# Reading a minibinder's interface with an HPF/RaiA family protein

The target, an HPF/RaiA family ribosome-associated protein from Acetobacteraceae: MQVQVNTDNDTNGSAALVERVQEKVEGQLGRFAQHLTRVEVHINDVNAEKGGTDKRCMIEARPSNAKPMAVTHEADTVKQALLGALQKASRQLDSALGKRMDRKGAESIRAHDPG

The starting design, a 94-residue minibinder: SMKMLIKIAGKINLPIVFPKIRKKYPGELSKEEAEEAFKEFKERLTKKFERKLKIVLKKKNPTKKDLYQFLENLEDWGLDIWGEILGKIEKKNQ

Predicted complex (target, then binder):
């Protein structure tokens, strides 16, 4: 599962921010990794003068054998926007992929003995 | 009043949050870059604080929960601003 983090406009991502976002994505979506080729995370500023939210996070998830999905969450901070978007993505992936993830992982847990 | 307490507590905590933010996002900065980055950080965080404070001051009855939430957000606003400043410096140095 590749995780790409994009920031634009007034939201610039330091390497440390990118690493933290990647860690959060793997923590929340890692259980779907066998079914995802790519996860894109887009974080940008929003015009919050009316609503008090300053950040938007959009997550696009690309399953191997299904159409892409995207979720969006707006919040006051990057942390809140990211976590909200990750929760939405996890719920949608559960709905879309839950049946296909009901396989036994016993071989992958036991060992990868080549002999 | 609670509005006044939020205003005062926010200003008192502005210089306290930077060491915590710097610890989370240390960055690889020269001395000159660190000084310029910190100056920009202070300006941007102060401006953000004043804007967000105006929103809280429009509430009829702010509570202790509002105070604690405002103080927690101060650190997170700082992390966002510092991360943006570091990102600009990193991109400039590439």
């Amino acid at each position: 599962m590749q995780v790409q983090v994009n920031t634009d406009n007034d939201t610039n991502g330091s390497a440390a921010l990118v690493e933290r976002v990647q860690e959060k994505v793997e923590g929340q979506l890692g259980r779907f990794a066998q079914h995802l080729t790519r996860v894109e995370v887009h974080i940008n500023d929003v015009n919050a003068e009316k609503g008090g939210t300053d950040k938007r996070c959009m997550i696009e998830a690309r399953p191997s054998n299904a159409k892409p999905m995207a979720v969006t969450h707006e919040a006051d901070t990057v942390k809140q926007a990211l976590l909200g978007a990750l929760q939405k993505a996890s719920r949608q992936l559960d709905s879309a992929l839950g049946k296909r993830m009901d396989r036994k992982g016993a071989e992958s847990i036991r060992a990868h003995d080549p002999g | 009043s609670m509005k006044m307490l939020i205003k005062i507590a926010g200003k008192i905590n502005l210089p306290i949050v930077f060491p915590k933010i710097r610890k989370k996002y240390p960055g690889e900065l020269s001395k000159e870059e660190a000084e310029e980055a910190f100056k920009e950080f202070k300006e941007r965080l102060t401006k953000k604080f004043e804007r967000k404070l105006k929103i809280v001051l429009k509430k009829k009855n702010p509570t202790k929960k509002d105070l604690y939430q405002f103080l927690e957000n101060l650190e997170d606003w700082g992390l966002d601003i510092w991360g943006e400043i570091l990102g600009k410096i990193e991109k400039k140095n590439q």

The site spans the target's T11–S14 loop and the helix after it, strand residues D45, D54 and K55, the loop at G52, and D76–V78, where another helix begins. At the start, the binder's second helix faces acidic D54 with K48, R51 and K52, while its third helix runs from the target's D76 across to A15.

All structures here are models, so every effect on binding is a prediction rather than a measurement.

## Mutant 1

What happens with L79Q, G83D and E84K in the binder's third helix?

Prediction: Computed binding goes up. L79 has no stable contact, whereas Q79 rests against target R20, which binder Y25 leaves. G83 only grazes the target, but D83 hydrogen-bonds to its S14, packs on L17 and forms a salt bridge with R20. K84 trades packing on target T11 for N12 and turns a repulsion from D45 into a salt bridge, although former partner K55 is now a like charge. Better charge matching plausibly helps, but no swap can be credited alone. This mutant becomes the working design.

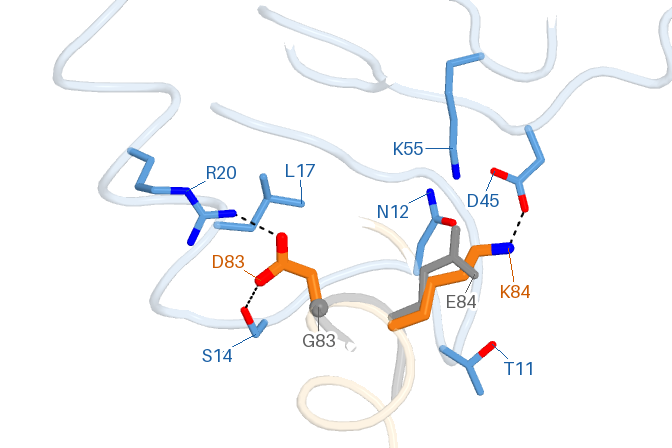
E84K and G83D near target S14, R20, D45 and K55, with old side chains in gray, new ones in orange and target residues in blue. Only one of the repeated predictions is pictured each time, with dashes for its possible hydrogen bonds; only those that persist from model to model count as bonds in the text.

## Mutant 2

How do K24R, Y25V and K84N fare together?

Prediction: Computed binding is essentially unchanged. K24 lies near the like charge of target R20, while R24 just brushes A16; V25 gives up the tyrosine's faint contacts. In the third helix, N84 loses both the attraction to target D45 and the repulsion from K55, and hydrogen-bonds to the backbone of D10 and T11 instead. Gains and losses may cancel, and the swaps are not kept.

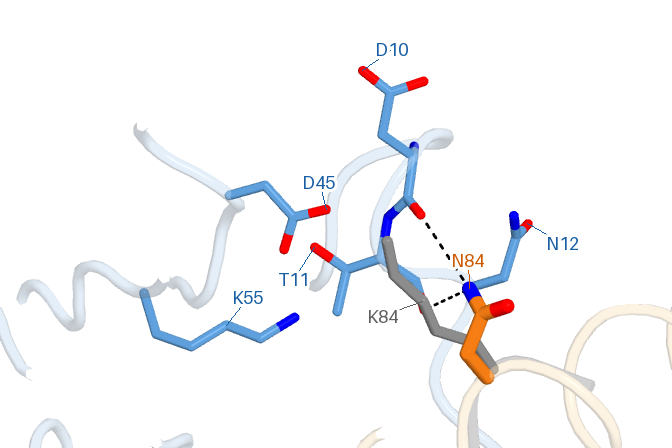
K84N with target D10, T11, N12, D45 and K55.

## Mutant 3

What does D80T do in the third helix?

Prediction: The mutant is predicted to bind far more weakly. D80 packs against target K55, T77 and V78 and hydrogen-bonds to the V78 backbone. Threonine keeps only the V78 packing, and a new bond from binder W77 to the target's D76 backbone does not compensate. Aspartate often caps the exposed backbone NH groups at the start of a helix, which may be its job here. D80 stays.

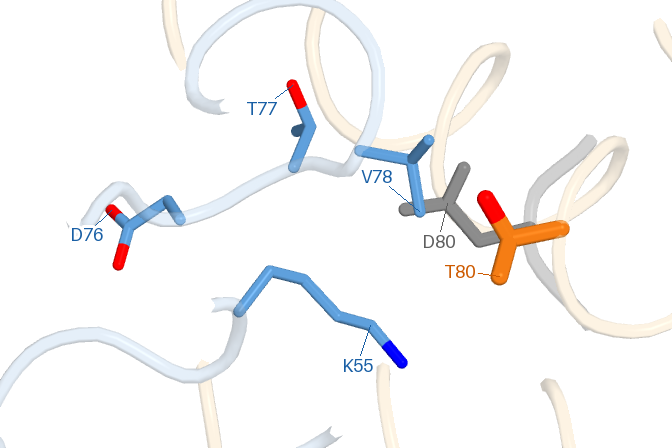
D80T with target K55, D76, T77 and V78.

## Mutant 4

What is the effect of K42R in the second helix?

Prediction: The two designs are level by the score. Neither side chain makes lasting contact with the target, and both are positive, so the interface probably sees little difference. The working design keeps K42.

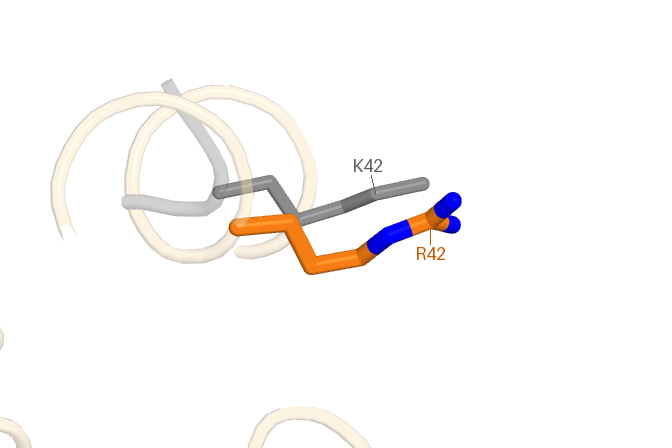
K42R, with no target residue near enough to draw.

## Mutant 5

What follows from combining R51Y, D80I and E90H?

Prediction: The mutant underperforms in silico by a wide margin. In the working design, R51 pairs with target D54, D80 bonds to the V78 backbone, and E90 packs on S14 and bonds to the A15 backbone. The mutant has no reliable docked model, so its contacts are unknown. Isoleucine's side chain cannot hydrogen-bond, making position 80 a suspect, though the other swaps may contribute. None is adopted.

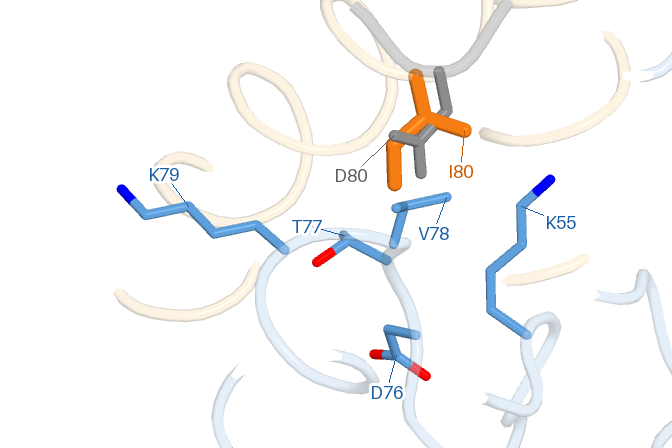
D80I, laid onto the earlier design's pose, with target K55, D76, T77, V78 and K79.

## Mutant 6

How does the binder respond to R51Q alone?

Prediction: Computed binding holds about steady. The arginine's salt bridge with target D54 gives way to a glancing contact with target A48, and binder N73 loses its hydrogen bond to target D76. Binder K48 and K52 still pair with D54, which may make R51 dispensable. The working design is unchanged.

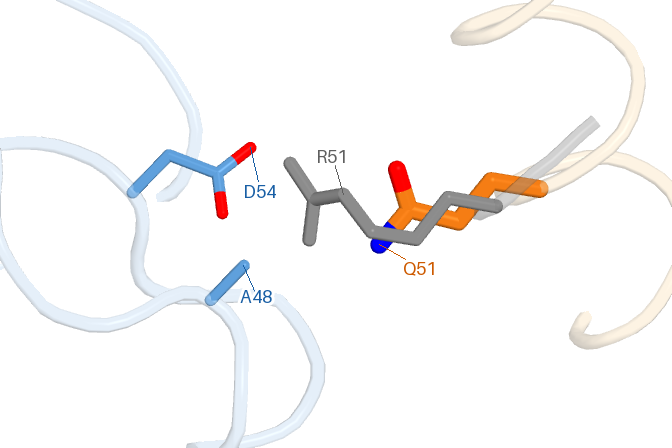
R51Q with target A48 and D54.

## Mutant 7

What comes of I55Q, Q79W and K91I?

Prediction: The mutant is predicted to bind about as tightly as the working design. In the second helix, I55 skims target G52, whereas Q55 hydrogen-bonds to the G51 backbone; binder K52 loses its own backbone bond to G52. In the third, W79 leaves target R20, and I91 exchanges a bond to the D10 backbone for a light touch on N12. These contacts look negotiable, although opposing effects could be hidden. The swaps are set aside.

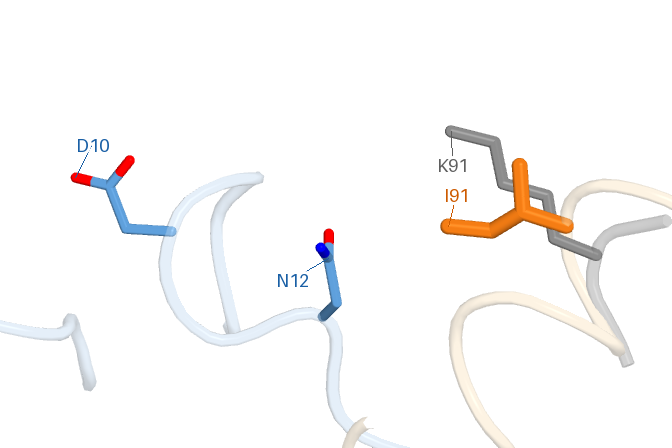
K91I with target D10 and N12.

## Mutant 8

Where do Y25V, D80Q and E90Y leave the design?

Prediction: It is far inferior by the score, and no trustworthy pose emerges. Loop residue Y25 has only marginal contacts to lose, and Y25V is tolerated within mutant 2. The likelier causes are D80Q and E90Y, which replace acids bonded to the backbone of target V78 and A15, but their effects cannot be separated. The working design stands.

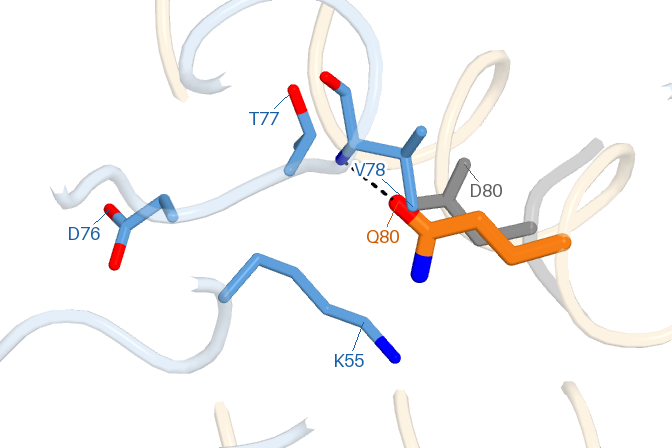
D80Q with target K55, D76, T77 and V78.

## Mutant 9

What happens when D80E lengthens the acid by one carbon?

Prediction: Computed binding goes down sharply. E80 still packs on target V78 and bonds to its backbone, but loses the packing on K55 and T77. Binder N73 releases target D76, while binder I55 and W77 gain contacts with G51 and the D76 backbone. Since the charge and the V78 bond both survive, the position seems to require aspartate's exact reach as well. D80 is retained.

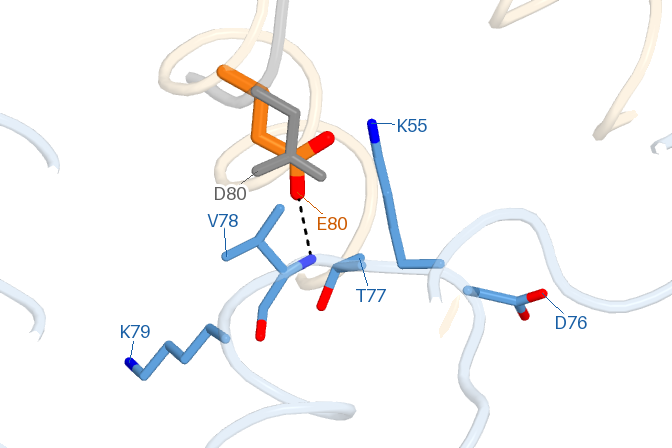
D80E with target K55, D76, T77, V78 and K79.

## Mutant 10

What is the result of R51A, D80H and K84D?

Prediction: The mutant is predicted to bind much more weakly, with no dependable model of the complex. The swaps remove the salt bridges to target D54 and D45 and replace the aspartate at V78 with a ring. D84 could also repel target D45. Other mutants tolerate changes at 51 and 84, so D80H is the leading suspect, though it is not isolated here. All are dropped.

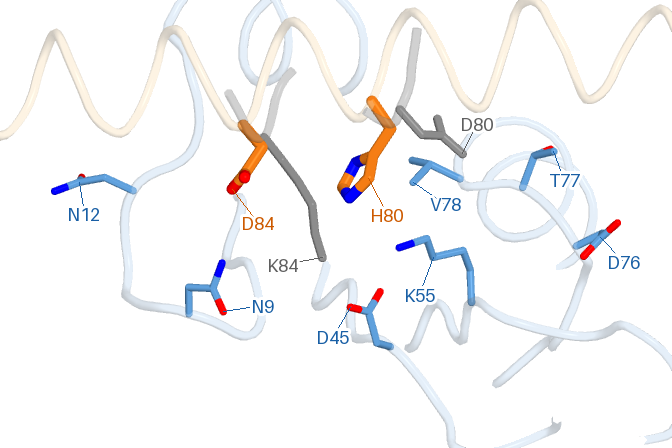
D80H and K84D with target N12, D45, K55, T77 and V78.

## Mutant 11

How does the set K48E, R51Q and E90D perform?

Prediction: It underperforms heavily in silico. E48 puts a negative charge beside target D54, where lysine makes a salt bridge, and Q51 loses contact too. The shorter D90 only brushes target S14 and A15, without glutamate's backbone bond. Binder K52 also loses its links to target G52 and D76, and N73 its bond to D76. R51Q is neutral alone, which points to the charge reversal, the shortened acid or their combination. Nothing is carried forward.

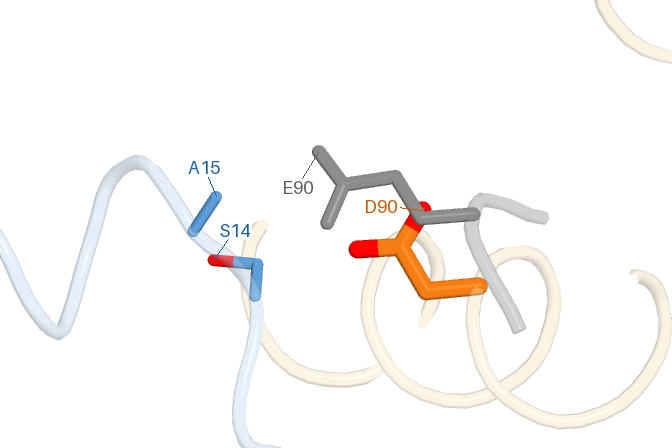
E90D with target S14 and A15.

## Mutant 12

What do R51N, D83P and K88A do?

Prediction: Computed binding goes down steeply, and the model settles on no convincing pose. The original residues pair with target D54 (R51), engage S14, L17 and R20 (D83), and pack on T11 (K88). Proline removes the acid and lacks the backbone NH that a helix needs, so it may distort the third helix, but the cause remains unproven. The working design is kept.

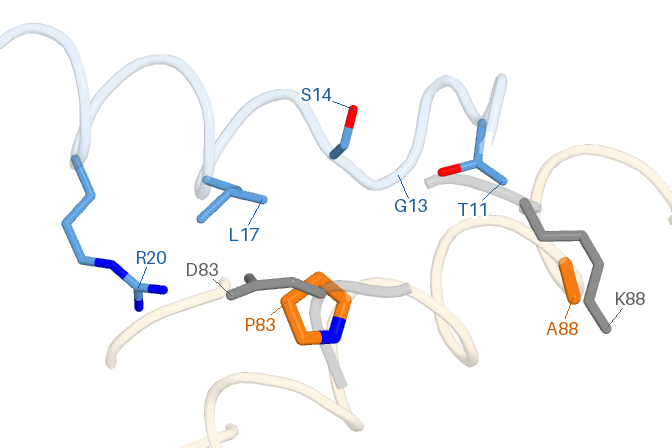
D83P and K88A with target T11, G13, S14, L17 and R20.

## Mutant 13

What is the effect of E90K near the end of the third helix?

Prediction: The mutant is inferior by the score. Glutamate packs on target S14 and hydrogen-bonds to the A15 backbone, while lysine merely grazes G13. A15 lies at the start of a helix, where free NH groups would suit a carboxylate better than a positive amine. E90 remains.

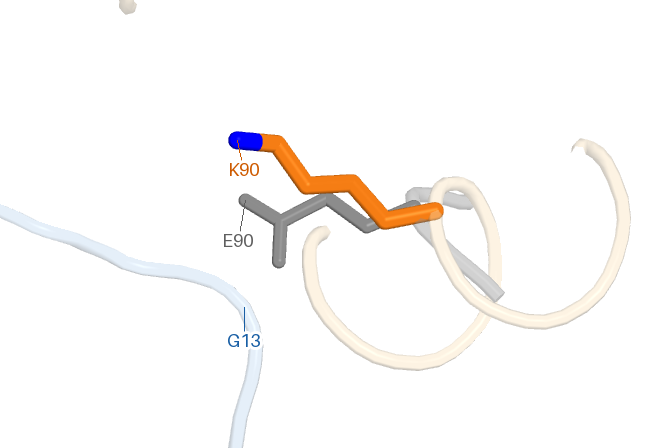
E90K with target G13, the old binder laid onto the new pose.

## Mutant 14

How does the design fare with D80S?

Prediction: It is predicted to bind far more weakly. Serine hardly reaches target V78 and loses the backbone bond and the packing on K55 and T77. New contacts from binder W77 to the target's D76 backbone and from binder K91 to T11 do not offset this. Alongside threonine and glutamate, the result suggests that both charge and length matter. The swap is discarded.

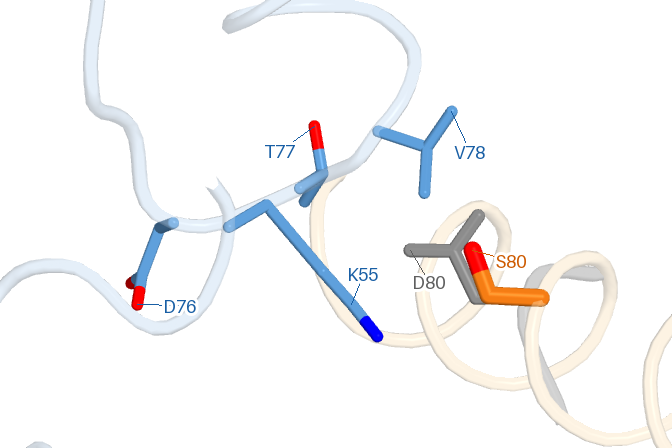
D80S with target K55, D76, T77 and V78.

## Mutant 15

What happens with K52E, E90V and K91R?

Prediction: This mutant is greatly inferior by the score. K52 bridges target D54 and D76 and bonds to the G52 backbone; E52 loses all that and faces D76 with a like charge. V90 leaves target S14 and A15, and R91 replaces a bond to the D10 backbone with faint contact. Binder K48 picks up target D76, but N73 lets go of it and binder D83 comes off L17. Repulsion at 52 and the loss at 90 probably both contribute. The working design does not change.

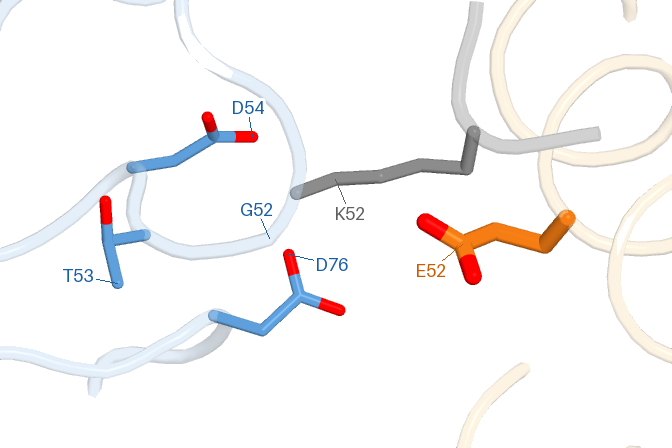
K52E with target G52, T53, D54 and D76.

## Mutant 16

What does N13Q do in the binder's first helix?

Prediction: The mutant outperforms the working design in silico. Neither residue has a stable target contact, and binder D80 even loses its packing on target T77, so the contacts do not explain the gain. Glutamine generally favors helices more than asparagine does, which might steady the fold. The swap is kept.

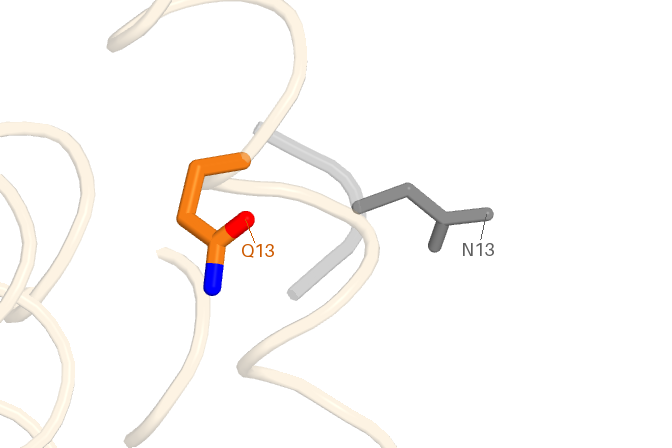
N13Q, the old binder laid onto the new pose, with no target residue near enough to draw.

## The final design

The best design overall carries N13Q, L79Q, G83D and E84K. It is predicted to bind far more tightly than the starting design, and its interface is modeled with confidence.

Its sequence: SMKMLIKIAGKIQLPIVFPKIRKKYPGELSKEEAEEAFKEFKERLTKKFERKLKIVLKKKNPTKKDLYQFLENLEDWGQDIWDKILGKIEKKNQ

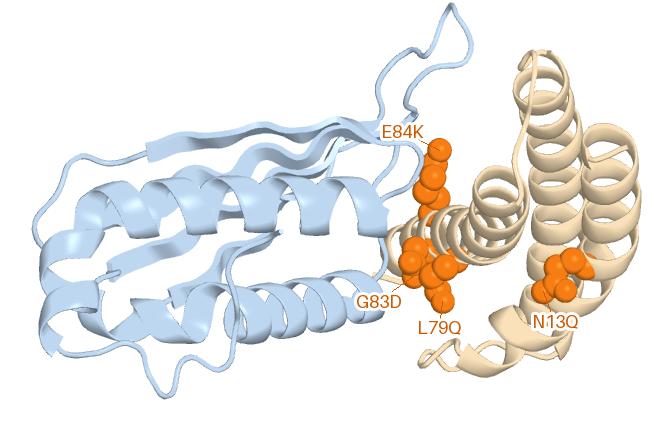
The final complex, with the target in pale blue, the binder in pale orange and side chains that differ from the start as orange spheres.

## What this target wants

The predictions favor acids placed at the starts of the target's helices. The clearest case is binder D80 against the V78 backbone, where threonine, serine and even glutamate are very costly. Binder E90 appears to play a similar role at A15, and lysine is disfavored there.

They also favor positive side chains facing target D54 and D76, with lysines at binder 48 and 52; R51 alone can give way to glutamine. Binder Q79, D83 and K84 help as a set, meeting target R20, S14 and D45, though mutants that replace Q79 or K84 can hold level. Away from the interface, glutamine is preferred to asparagine at binder 13.

On this computed evidence, avoid replacing D80 or E90. Acids at binder 48 or 52 and proline at 83 also look risky, although each appears only alongside other swaps.